The target is a fibronectin type III domain-containing protein from Sphingobacterium, and the stretch used here may be one domain of it. Such domains are compact sandwiches of β-strands joined by loops. The binder is an antibody Fv, a heavy-chain and a light-chain variable domain. Both the structures and the effects on binding described here come from computation; none has been measured.

Target sequence: MRLSDTNQSGQARLNFVKQPRVRVYEYCYRRVGTPEEPWSDRITTTSSRNNIIAPLEPGHYYEVRVRAVNSKGAGDWSNTARLLVR

Starting binder sequence: VH: EVQLVESGGGLVQPGGSLRLSCAASGFSFDYRNMSWVRQAPGKGLEWVSVIYRLGITYYADSVKGRFTISRHNSKNTLYLQMNSLRAEDTAVYYCARLSQDSDVWGQGTTVTVSS VL: DIVMTQSPSFLSASVGDRVTITCRASQGHINYIVAWYQQKPGKAPKLLIYAFFLLASGVPSRFSGSGSGTEFTLTISSLQPEDFATYYCQQYYGNTPGTFGQGTKLEIK

Here is the predicted structure of the unmutated complex.
């Protein structure tokens, strides 16, 4: 899983490795800080590539986690990836 | 116990202005995106505007330049300032917390724009 | 703004029928998500389906969604008396809610 810059300020791009037989994924993000902020609402996607996260606050780190969703429910959350948003 | 309660609706003449308020309770208002949705009498739903946690806003084309969404996080209150009102703005206005997998709606407040 | 066009605009059916409502988006995008809502007269809407096919909490399993690209469907497998209502699709871009369809009114035959 990779979180990277885009050409636009206040955005991030999420890519991850597609899992076999998975139709949808959920991801959520939060600003890294003290005290710890709550995760965003879950965002559902069918794509493992080019998921745009916006708007974000430039000059802050953000972290993201992803999970697969199948007919039996949601799997475990991934480890987080982190980016300094520009 | 999550609740949204709209107020400020009423009768106004074309070209007039009105400010709607929405009092929120039962959740962490300052971390949530908030929306206004309206419904003209006998018509369908029309999304009006959204405001993000950080204050970034988006508007439907039909209201751009006339309506302003804002929020006061310490008061748990969402606002819609409506200027240059037209007859087609007549509707029930809902305050809503819309996320992909859940929705919370107020009961709505009625705005009537008529001579 | 993206235009969401529902068909039919009006549908008459009997209890026990299988009903399908279609929503077509004017443009497709990889980040666009479609949701379905039910609204009864004098009430606020209620979310039924999110992310094309996922049931919202508390929604009966007779409701289902499908579709991709620019064409999406809501299906009720066996219509119940409480299902007579108006149904709307809505487009999201990520967390940003967007345009509703014009609605499909489902009435008892």
């Amino acid at each position: 899983m990779r979180l990277s810059d885009t050409n636009q300020s206040g955005q991030a791009r999420l890519n991850f490795v597609k899992q076999p037989r998975v139709r949808v994924y959920e991801y959520c993000y939060r600003r890294v800080g003290t005290p710890e902020e709550p995760w965003s609402d879950r965002i559902t996607t069918t794509s493992s590539r080019n998921n745009i996260i916006a708007p974000l606050e430039p000059g802050h780190y953000y972290e993201v986690r992803v999970r697969a969703v199948n007919s039996k429910g949601a799997g475990d959350w991934s480890n987080t990836a982190r980016l300094l948003v520009r | 116990e999550v609740q949204l309660v709209e107020s400020g609706g009423g009768l106004v003449q074309p070209g007039g202005s009105l400010r709607l308020s929405c009092a929120a309770s039962g959740f962490s208002f300052d971390y949530r995106n908030m929306s206004w949705v309206r419904q003209a009498p006998g018509k369908g739903l029309e999304w009006v505007s959204v405001i993000y946690r950080l204050g970034i806003t988006y508007y439907a084309d039909s209201v751009k330049g006339r309506f302003t969404i804002s929020r006061h996080n310490s008061k748990n209150t969402l606002y819609l300032q409506m200027n240059s009102l037209r007859a087609e703005d007549t509707a029930v206005y809902y305050c809503a917390r819309l996320s992909q997998d859940s929705d919370v709606w107020g009961q709505g407040t009625t705005v009537t724009v008529s001579s | 703004d993206i235009v969401m066009t529902q068909s039919p605009s009006f549908l008459s059916a009997s209890v026990g029928d299988r009903v399908t409502i279609t929503c077509r988006a004017s443009q497709g995008h990889i980040n666009y998500i479609v949701a379905w809502y039910q609204q009864k007269p004098g009430k606020a809407p209620k979310l039924l389906i999110y992310a094309f096919f996922l049931l919202a909490s508390g929604v009966p399993s007779r409701f289902s969604g499908s579709g991709s690209g620019t064409e999406f469907t809501l299906t009720i497998s066996s219509l119940q008396p409480e299902d007579f209502a108006t149904y709307y699709c809505q487009q999201y871009y990520g967390n940003t809610p967007g345009t509703f369809g014009q609605g499909t009114k489902l009435e008892i035959k």

Residues are numbered sequentially along each chain, not by an antibody scheme.

The site on the target combines strand residues (V24, E26, Y29, R31, I43, T44, N50 to I52, Y62) with loop residues (R23, E37 to R42, T46, S47, R49, P55 to E57). It is a mixed surface. Basic R23, R31 and R42 lie among acidic E26, E37, D41 and E57, with greasy patches at P38, I43, P55 and L56. In the starting model, the heavy chain covers the E37–R42 loop and the P55–E57 turn, while the light chain covers R23, V24 and the T44–S47 stretch.

## Heavy-chain L54P + light-chain F52L

Heavy-chain L54, in CDR-H2, packs against target L56 and E57. Light-chain F52, in CDR-L2, rests on T46. Together, L54P + F52L is predicted to be neutral for binding, and the parent sequence stays as it was. In the model, P54 keeps E57 but loses L56, and L52 only grazes T46. The likely reading is that neither lost contact contributes much here, unless two opposing effects cancel.

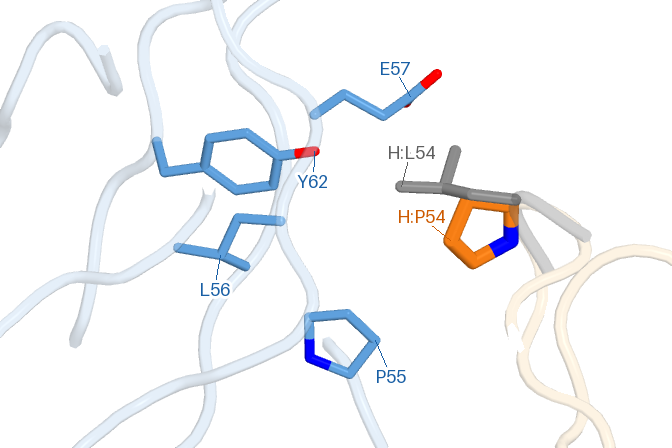
Heavy-chain L54P near target P55, L56, E57 and Y62, with the old side chain in gray, the new one in orange and the target's residues in blue. Here and below, any dashes link polar atoms that lie close in one sampled model; the text follows the consensus of the predictions, so the two can differ.

## Heavy-chain Y52T + light-chain I33L

Heavy-chain Y52, in CDR-H2, lies against target P55. Light-chain I33, in CDR-L1, makes only marginal contact with T44. Looking at Y52T + I33L, the predicted binding verdict is strongly unfavorable, so neither substitution is kept. The model no longer settles on a reliable complex, which leaves no new contacts to read. Threonine has no aromatic ring to cover the proline, a plausible part of the loss, though the pair can't be separated.

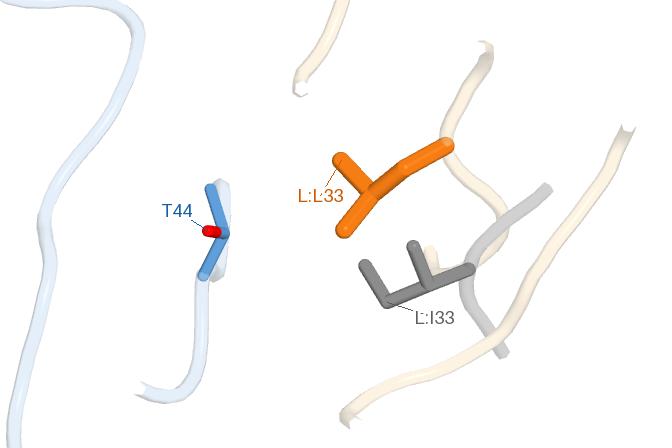
Light-chain I33L near target T44.

## Heavy-chain I56L + light-chain Y93T

Heavy-chain I56, in CDR-H2, packs on target P55. Light-chain Y93, in CDR-L3, just reaches I52. The I56L + Y93T mutant is expected to bind the target less avidly than the parent sequence, which is retained. L56 still covers P55, but T93 has no lasting contact and the whole binder shifts. Light-chain F52 and the backbone of G67 now meet R23, while light-chain I30 leaves S47. Threonine's smaller, non-aromatic side chain may explain the lost reach at position 93.

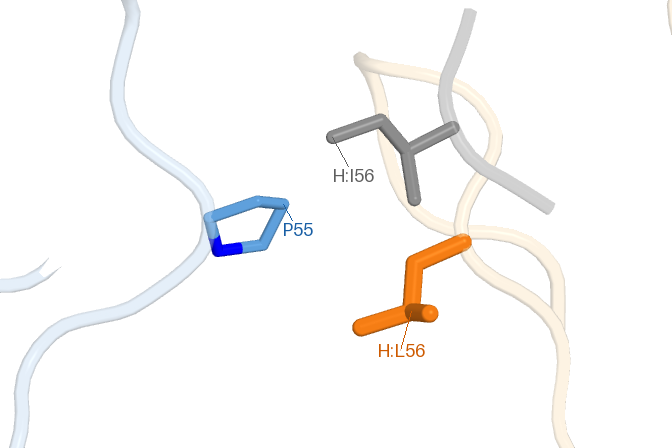
Heavy-chain I56L near target P55.

## Heavy-chain D101K + light-chain F53L

Heavy-chain D101, in CDR-H3, forms a salt bridge with target R42. Light-chain F53, in CDR-L2, packs on R23 and V24. D101K + F53L is predicted to be unfavorable for binding, and the parent sequence is unchanged. K101 finds a new salt bridge with E26 but also sits near the like-charged R67. L53 keeps V24 and loses R23, while elsewhere heavy-chain Y31 gives up E37 and L54 gives up L56. The smaller, non-aromatic leucine probably covers this patch less well, though the lysine may share the blame.

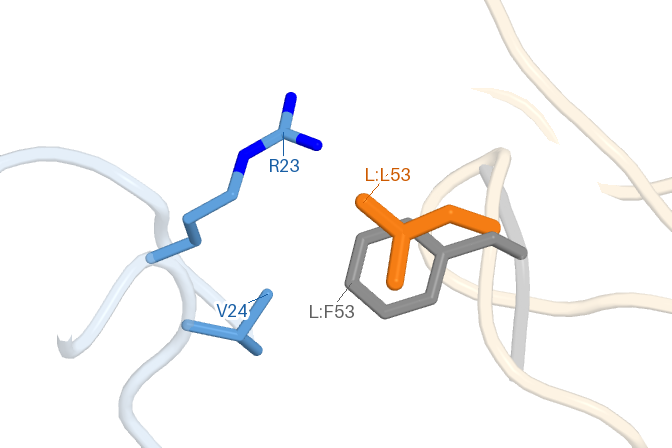
Light-chain F53L near target R23 and V24.

## Light-chain I30V + light-chain N95H

Light-chain I30, in CDR-L1, packs on target S47, and light-chain N95, in CDR-L3, packs on I43. Looking at I30V + N95H, the predicted binding verdict is unfavorable, and both original residues stay. Yet V30 still meets S47 and H95 still meets I43. The visible loss is at a distance, where heavy-chain L54 no longer packs on L56 or E57. The direct contacts therefore don't explain the result.

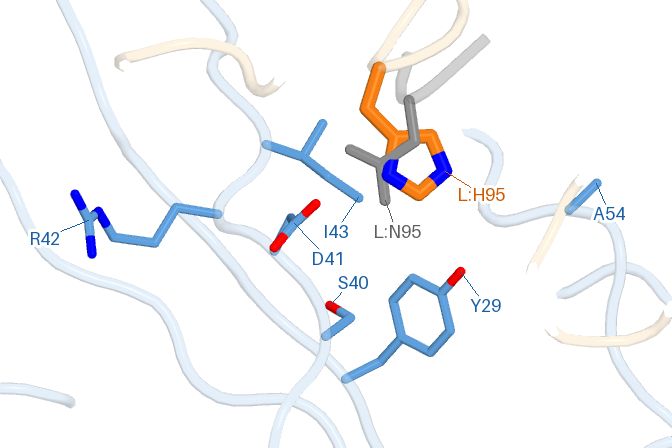
Light-chain N95H near target Y29, S40, D41, R42, I43 and A54.

## Heavy-chain D101R + light-chain I33T

Heavy-chain D101 again starts from its salt bridge with target R42, and light-chain I33 from its faint touch on T44. The D101R + I33T mutant is expected to bind the target more avidly than the parent sequence, and it becomes the new parent. This is surprising at R42, where R101 packs closely despite the matching positive charges. T33 still only skims T44. Heavy-chain Y31 loses E37, and Q100 loses a hydrogen bond to T44, but light-chain N31 gains one to the backbone of I52. That new bond may help; otherwise the contacts leave the gain unexplained.

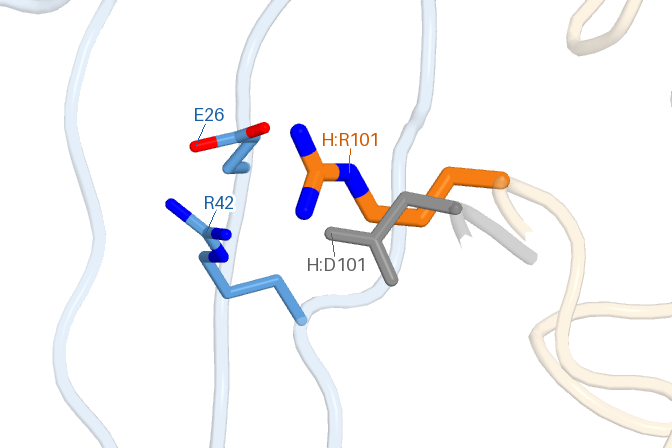
Heavy-chain D101R near target E26 and R42.

## Heavy-chain R101G + light-chain Y93I

Heavy-chain R101 now packs on target R42, close to its like charge, and light-chain Y93 lightly touches I52. R101G + Y93I is predicted to be strongly unfavorable for binding, so R101 and Y93 remain. No dependable arrangement of the complex emerges. Glycine removes the whole side chain at 101 and isoleucine removes the ring at 93; either loss could matter, and this pair can't say which.

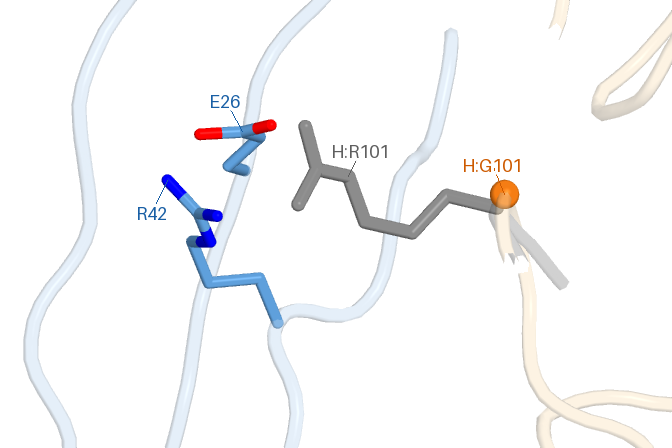
Heavy-chain R101G, laid onto the earlier design's pose, near target E26 and R42.

## Heavy-chain L54P + heavy-chain R101G

Heavy-chain L54 packs on target L56 and E57, and heavy-chain R101 on R42. Looking at L54P + R101G, the predicted binding verdict is neutral, and the parent sequence is kept. P54 retains only E57, and G101 makes no steady contact, while light-chain N95 picks up a hydrogen bond to Y29. Since R101 sits near a like charge, losing its side chain may cost little in this setting. That in turn casts some suspicion on Y93I in the previous variant.

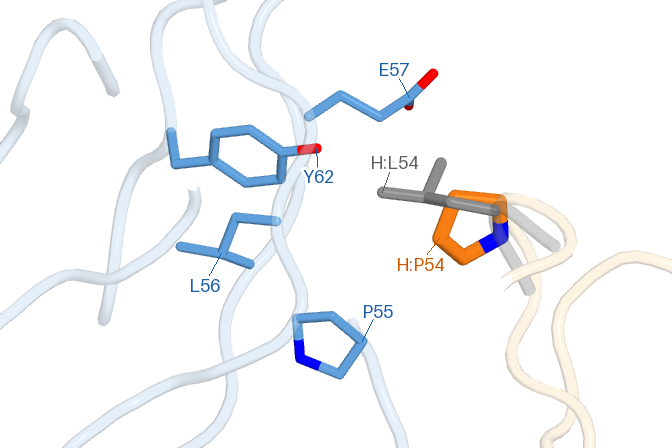
Heavy-chain L54P near target P55, L56, E57 and Y62.

## Heavy-chain Y31R + light-chain F53K

Heavy-chain Y31, in CDR-H1, packs on target P38, and light-chain F53 on R23 and V24. The Y31R + F53K mutant is expected to bind the target far less avidly than the parent sequence, which carries on unchanged. The model gives no trustworthy placement of the two chains on the target. A lysine at 53 would bring positive charge towards R23 in place of an aromatic ring, a likely source of trouble, though Y31R may contribute.

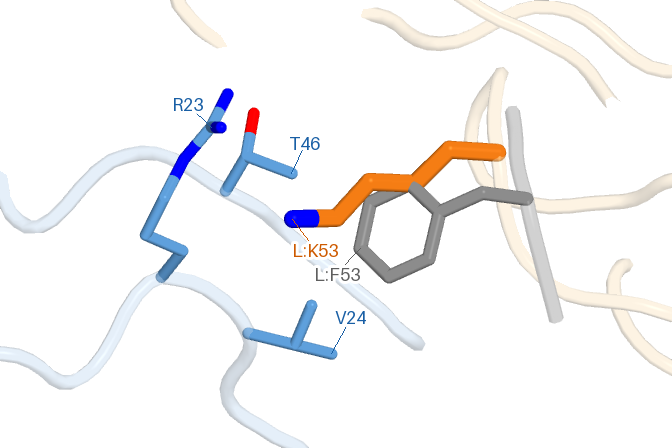
Light-chain F53K near target R23, V24 and T46.

## Heavy-chain R101K + light-chain F53M

Heavy-chain R101 packs on target R42, and light-chain F53 spans R23 and V24. R101K + F53M is predicted to be strongly unfavorable for binding, and neither substitution is adopted. K101 forms a salt bridge with E26 while staying near R42, and M53 holds R23 but drops V24. Heavy-chain Q100 regains a hydrogen bond to T44, but S99 loses D41 and light-chain N31 loses its bond to the backbone of I52. Methionine lacks the flat ring of phenylalanine, which may be why it covers less of the patch.

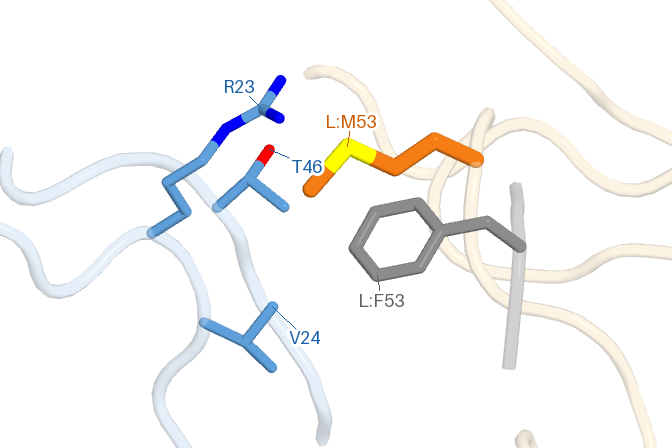
Light-chain F53M near target R23, V24 and T46.

## Light-chain G94E + light-chain N95S

Light-chain G94, in CDR-L3, barely meets target I43. Its neighbor N95 packs on I43 and hydrogen-bonds to the backbone of D41. Looking at G94E + N95S, the predicted binding verdict is strongly unfavorable, and G94 and N95 are retained. The model offers no reliable complex. Glutamate adds negative charge in the neighborhood of D41, and serine is shorter than asparagine; either could be responsible.

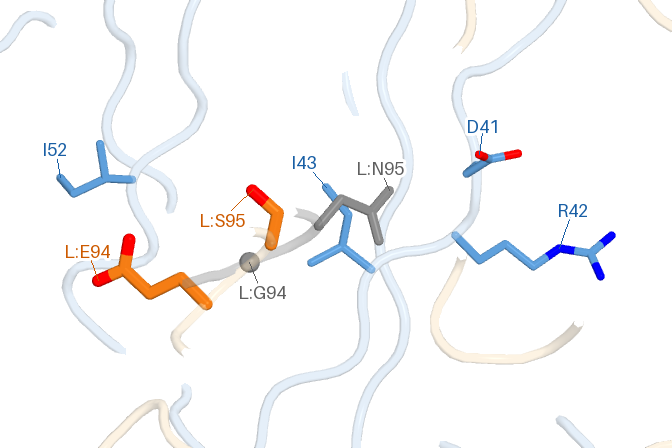
Light-chain G94E and N95S near target D41, R42, I43 and I52.

## Heavy-chain L54F + heavy-chain I56F

Heavy-chain L54 packs on target L56 and E57, and I56 packs on P55. The L54F + I56F mutant is expected to bind the target more avidly than the parent sequence, and both phenylalanines carry forward. F54 now packs on R31 and E57, while F56 covers both P55 and L56. Larger aromatic side chains probably suit this greasy turn and its neighboring arginine better, though the pair doesn't show how the benefit divides.

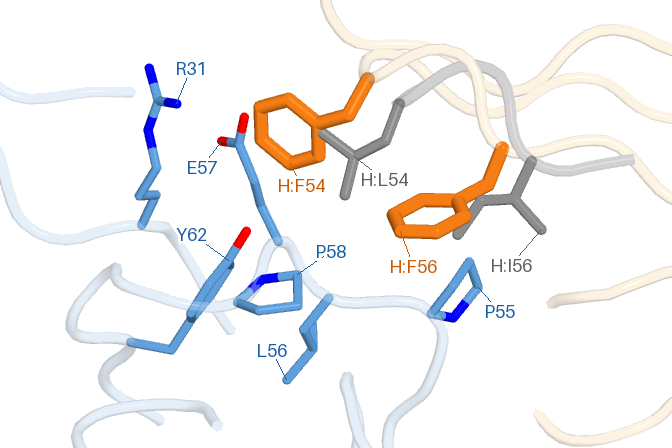
Heavy-chain L54F and I56F near target R31, P55, L56, E57, P58 and Y62.

## Heavy-chain Q100H + heavy-chain S102D

Heavy-chain Q100, in CDR-H3, packs on target I43 and T44 and hydrogen-bonds to the backbone of T44. S102, nearby in the same loop, has no steady target contact. Q100H + S102D is predicted to be strongly unfavorable for binding, so the parent sequence stands. H100 gains contacts with E26 and R42, including a hydrogen bond to the backbone of R42, and bonds to T44, but it leaves I43. D102 still touches nothing. F54 loses R31 and F56 loses L56, so disturbed aromatic packing may outweigh the local gains.

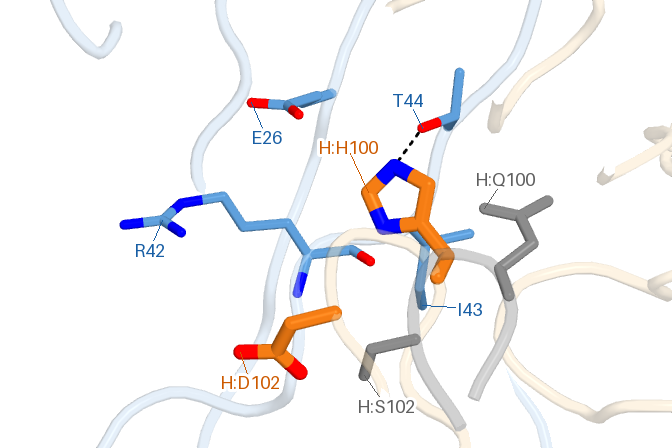
Heavy-chain Q100H and S102D near target E26, R42, I43 and T44.

## Heavy-chain Y31R + light-chain Y50I

Heavy-chain Y31 packs on target E37 and P38. Light-chain Y50, a framework residue just before CDR-L2, brushes T44. Looking at Y31R + Y50I, the predicted binding verdict is strongly unfavorable, and both tyrosines stay. R31 keeps P38 but not E37, despite the opposite charges, and I50 makes no steady contact. Both substitutions give up an aromatic ring, which may be the common weakness.

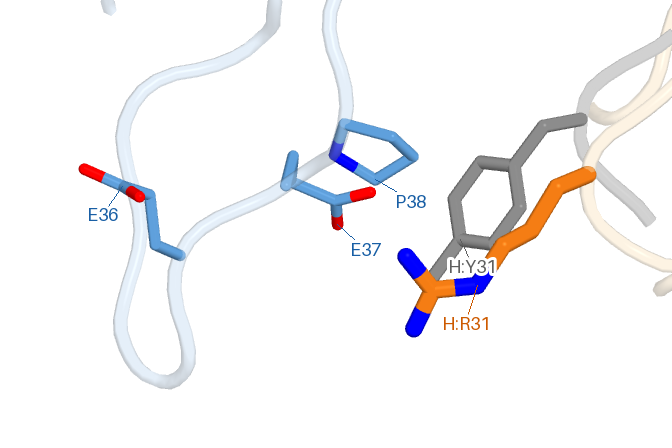
Heavy-chain Y31R near target E36, E37 and P38.

## Heavy-chain Y58D + heavy-chain S99V

Heavy-chain Y58, in CDR-H2, packs on target P55, and S99, in CDR-H3, scarcely reaches D41. The Y58D + S99V mutant is expected to bind the target more avidly than the parent sequence, and it becomes the new parent. D58 makes no steady contact, but V99 packs on D41. Heavy-chain R53 now packs on Y29 and S40 and hydrogen-bonds to the backbone of P38, while F54 loses E57. The richer contacts of R53 are the likeliest source of the gain, though which substitution frees them is unclear.

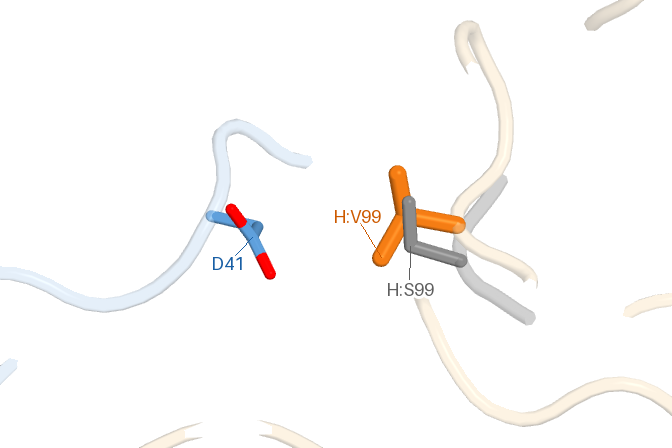
Heavy-chain S99V near target D41.

## Heavy-chain R53N + light-chain Y50F

Heavy-chain R53, in CDR-H2, has a salt bridge with target E37, packs on Y29 and S40, and hydrogen-bonds to the backbone of P38. Light-chain Y50 packs on T44. R53N + Y50F is predicted to be unfavorable for binding, and the parent sequence is kept. N53 holds none of those contacts, whereas F50 still packs on T44; F54 also loses L56. Asparagine is shorter and uncharged, so it can't replace the salt bridge, probably the main cost.

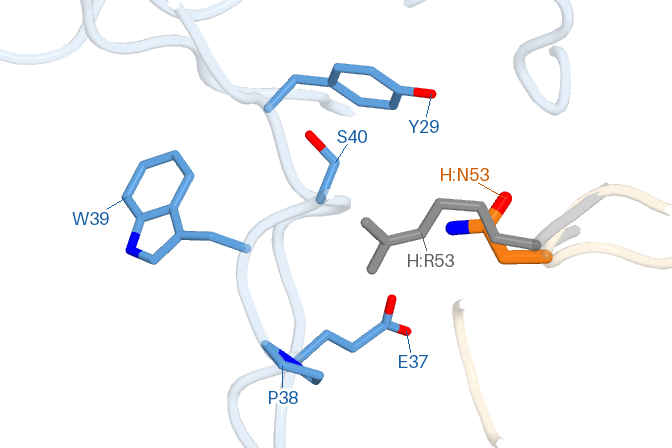
Heavy-chain R53N near target Y29, E37, P38, W39 and S40.

## Heavy-chain R32Y + light-chain N95F

Heavy-chain R32, in CDR-H1, packs on target D41 and forms a salt bridge with it. Light-chain N95 hydrogen-bonds to the backbone of D41 and packs on I43. Looking at R32Y + N95F, the predicted binding verdict is strongly unfavorable, and R32 and N95 remain. The model finds no convincing complex. Tyrosine can't supply the positive charge that pairs with D41, and phenylalanine can't supply asparagine's hydrogen bond, so either loss may count.

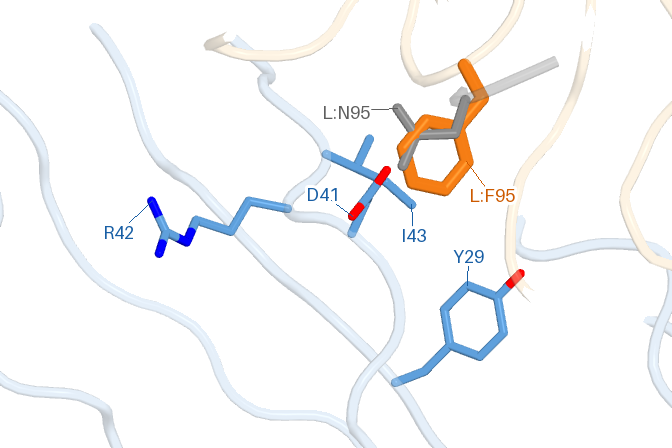
Light-chain N95F near target Y29, D41, R42 and I43.

## Heavy-chain Y52F + light-chain N95F

Heavy-chain Y52 packs on target P55, and light-chain N95 again contacts D41 and I43. The Y52F + N95F mutant is expected to bind the target far less avidly than the parent sequence, which is left unchanged. F52 still covers P55. F95 spreads over Y29, S40, D41 and I43, and light-chain Y93 gains a hydrogen bond to the backbone of I52. But R53 loses Y29, S40 and the backbone of P38. The bulky new ring probably competes with R53 for the same surface.

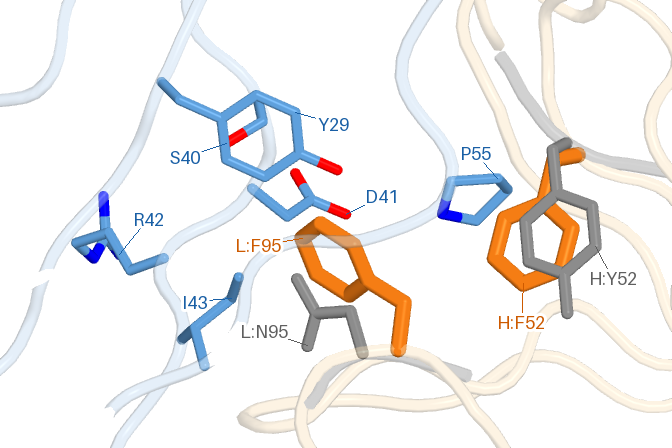
Light-chain N95F and heavy-chain Y52F near target Y29, S40, D41, R42, I43 and P55.

## The final design

The overall best is the Y58D + S99V variant. It differs from the start by heavy-chain L54F, I56F, Y58D, S99V and D101R and light-chain I33T, and is predicted to bind far better than the starting design.

Final binder sequence: VH: EVQLVESGGGLVQPGGSLRLSCAASGFSFDYRNMSWVRQAPGKGLEWVSVIYRFGFTDYADSVKGRFTISRHNSKNTLYLQMNSLRAEDTAVYYCARLVQRSDVWGQGTTVTVSS VL: DIVMTQSPSFLSASVGDRVTITCRASQGHINYTVAWYQQKPGKAPKLLIYAFFLLASGVPSRFSGSGSGTEFTLTISSLQPEDFATYYCQQYYGNTPGTFGQGTKLEIK

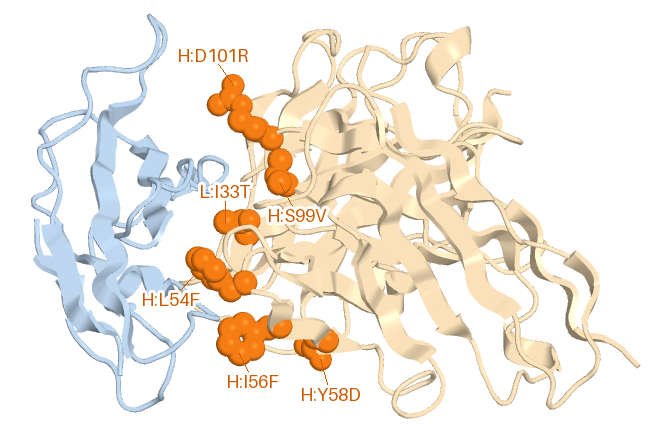
The whole final complex, with the target in pale blue, the binder in pale orange and the side chains that differ from the start as orange spheres.

## What this target wants from a binder

The predictions favor a heavy chain that pairs positive charge with the acidic loop and lays aromatic rings on the P55–E57 turn. R32 opposite D41 and R53 opposite E37 are best left as arginines, although each was tested only alongside another substitution. Phenylalanines at 54 and 56 are favored as a pair; proline at 54 looks tolerable but brings no gain. Y52 appears to serve P55 through its ring, and Y31 is best kept, since arginine there fares badly in both pairings.

In CDR-H3, Q100 is favored for its contacts with I43 and T44, and V99 for packing on D41, with its benefit not separable from Y58D. Position 101 is less certain: arginine arrives with a gain, glycine is neutral in one pairing and poor in another, and lysine loses twice, each time beside a change at F53.

On the light chain, F53 is the clearest preference. Leucine, methionine and lysine all accompany losses, so a broad aromatic side chain suits R23 and V24, and added positive charge there is best avoided. N95 favors a compact polar side chain that can bond to the backbone of D41; histidine, serine and phenylalanine all come with losses. Y93 and Y50 are also safer kept as tyrosines.

Above all, the predictions caution against judging a substitution by its own new contacts. Histidine at heavy-chain 100 and phenylalanine at light-chain 95 both gain local contacts, yet both come with losses elsewhere and weaker predicted binding.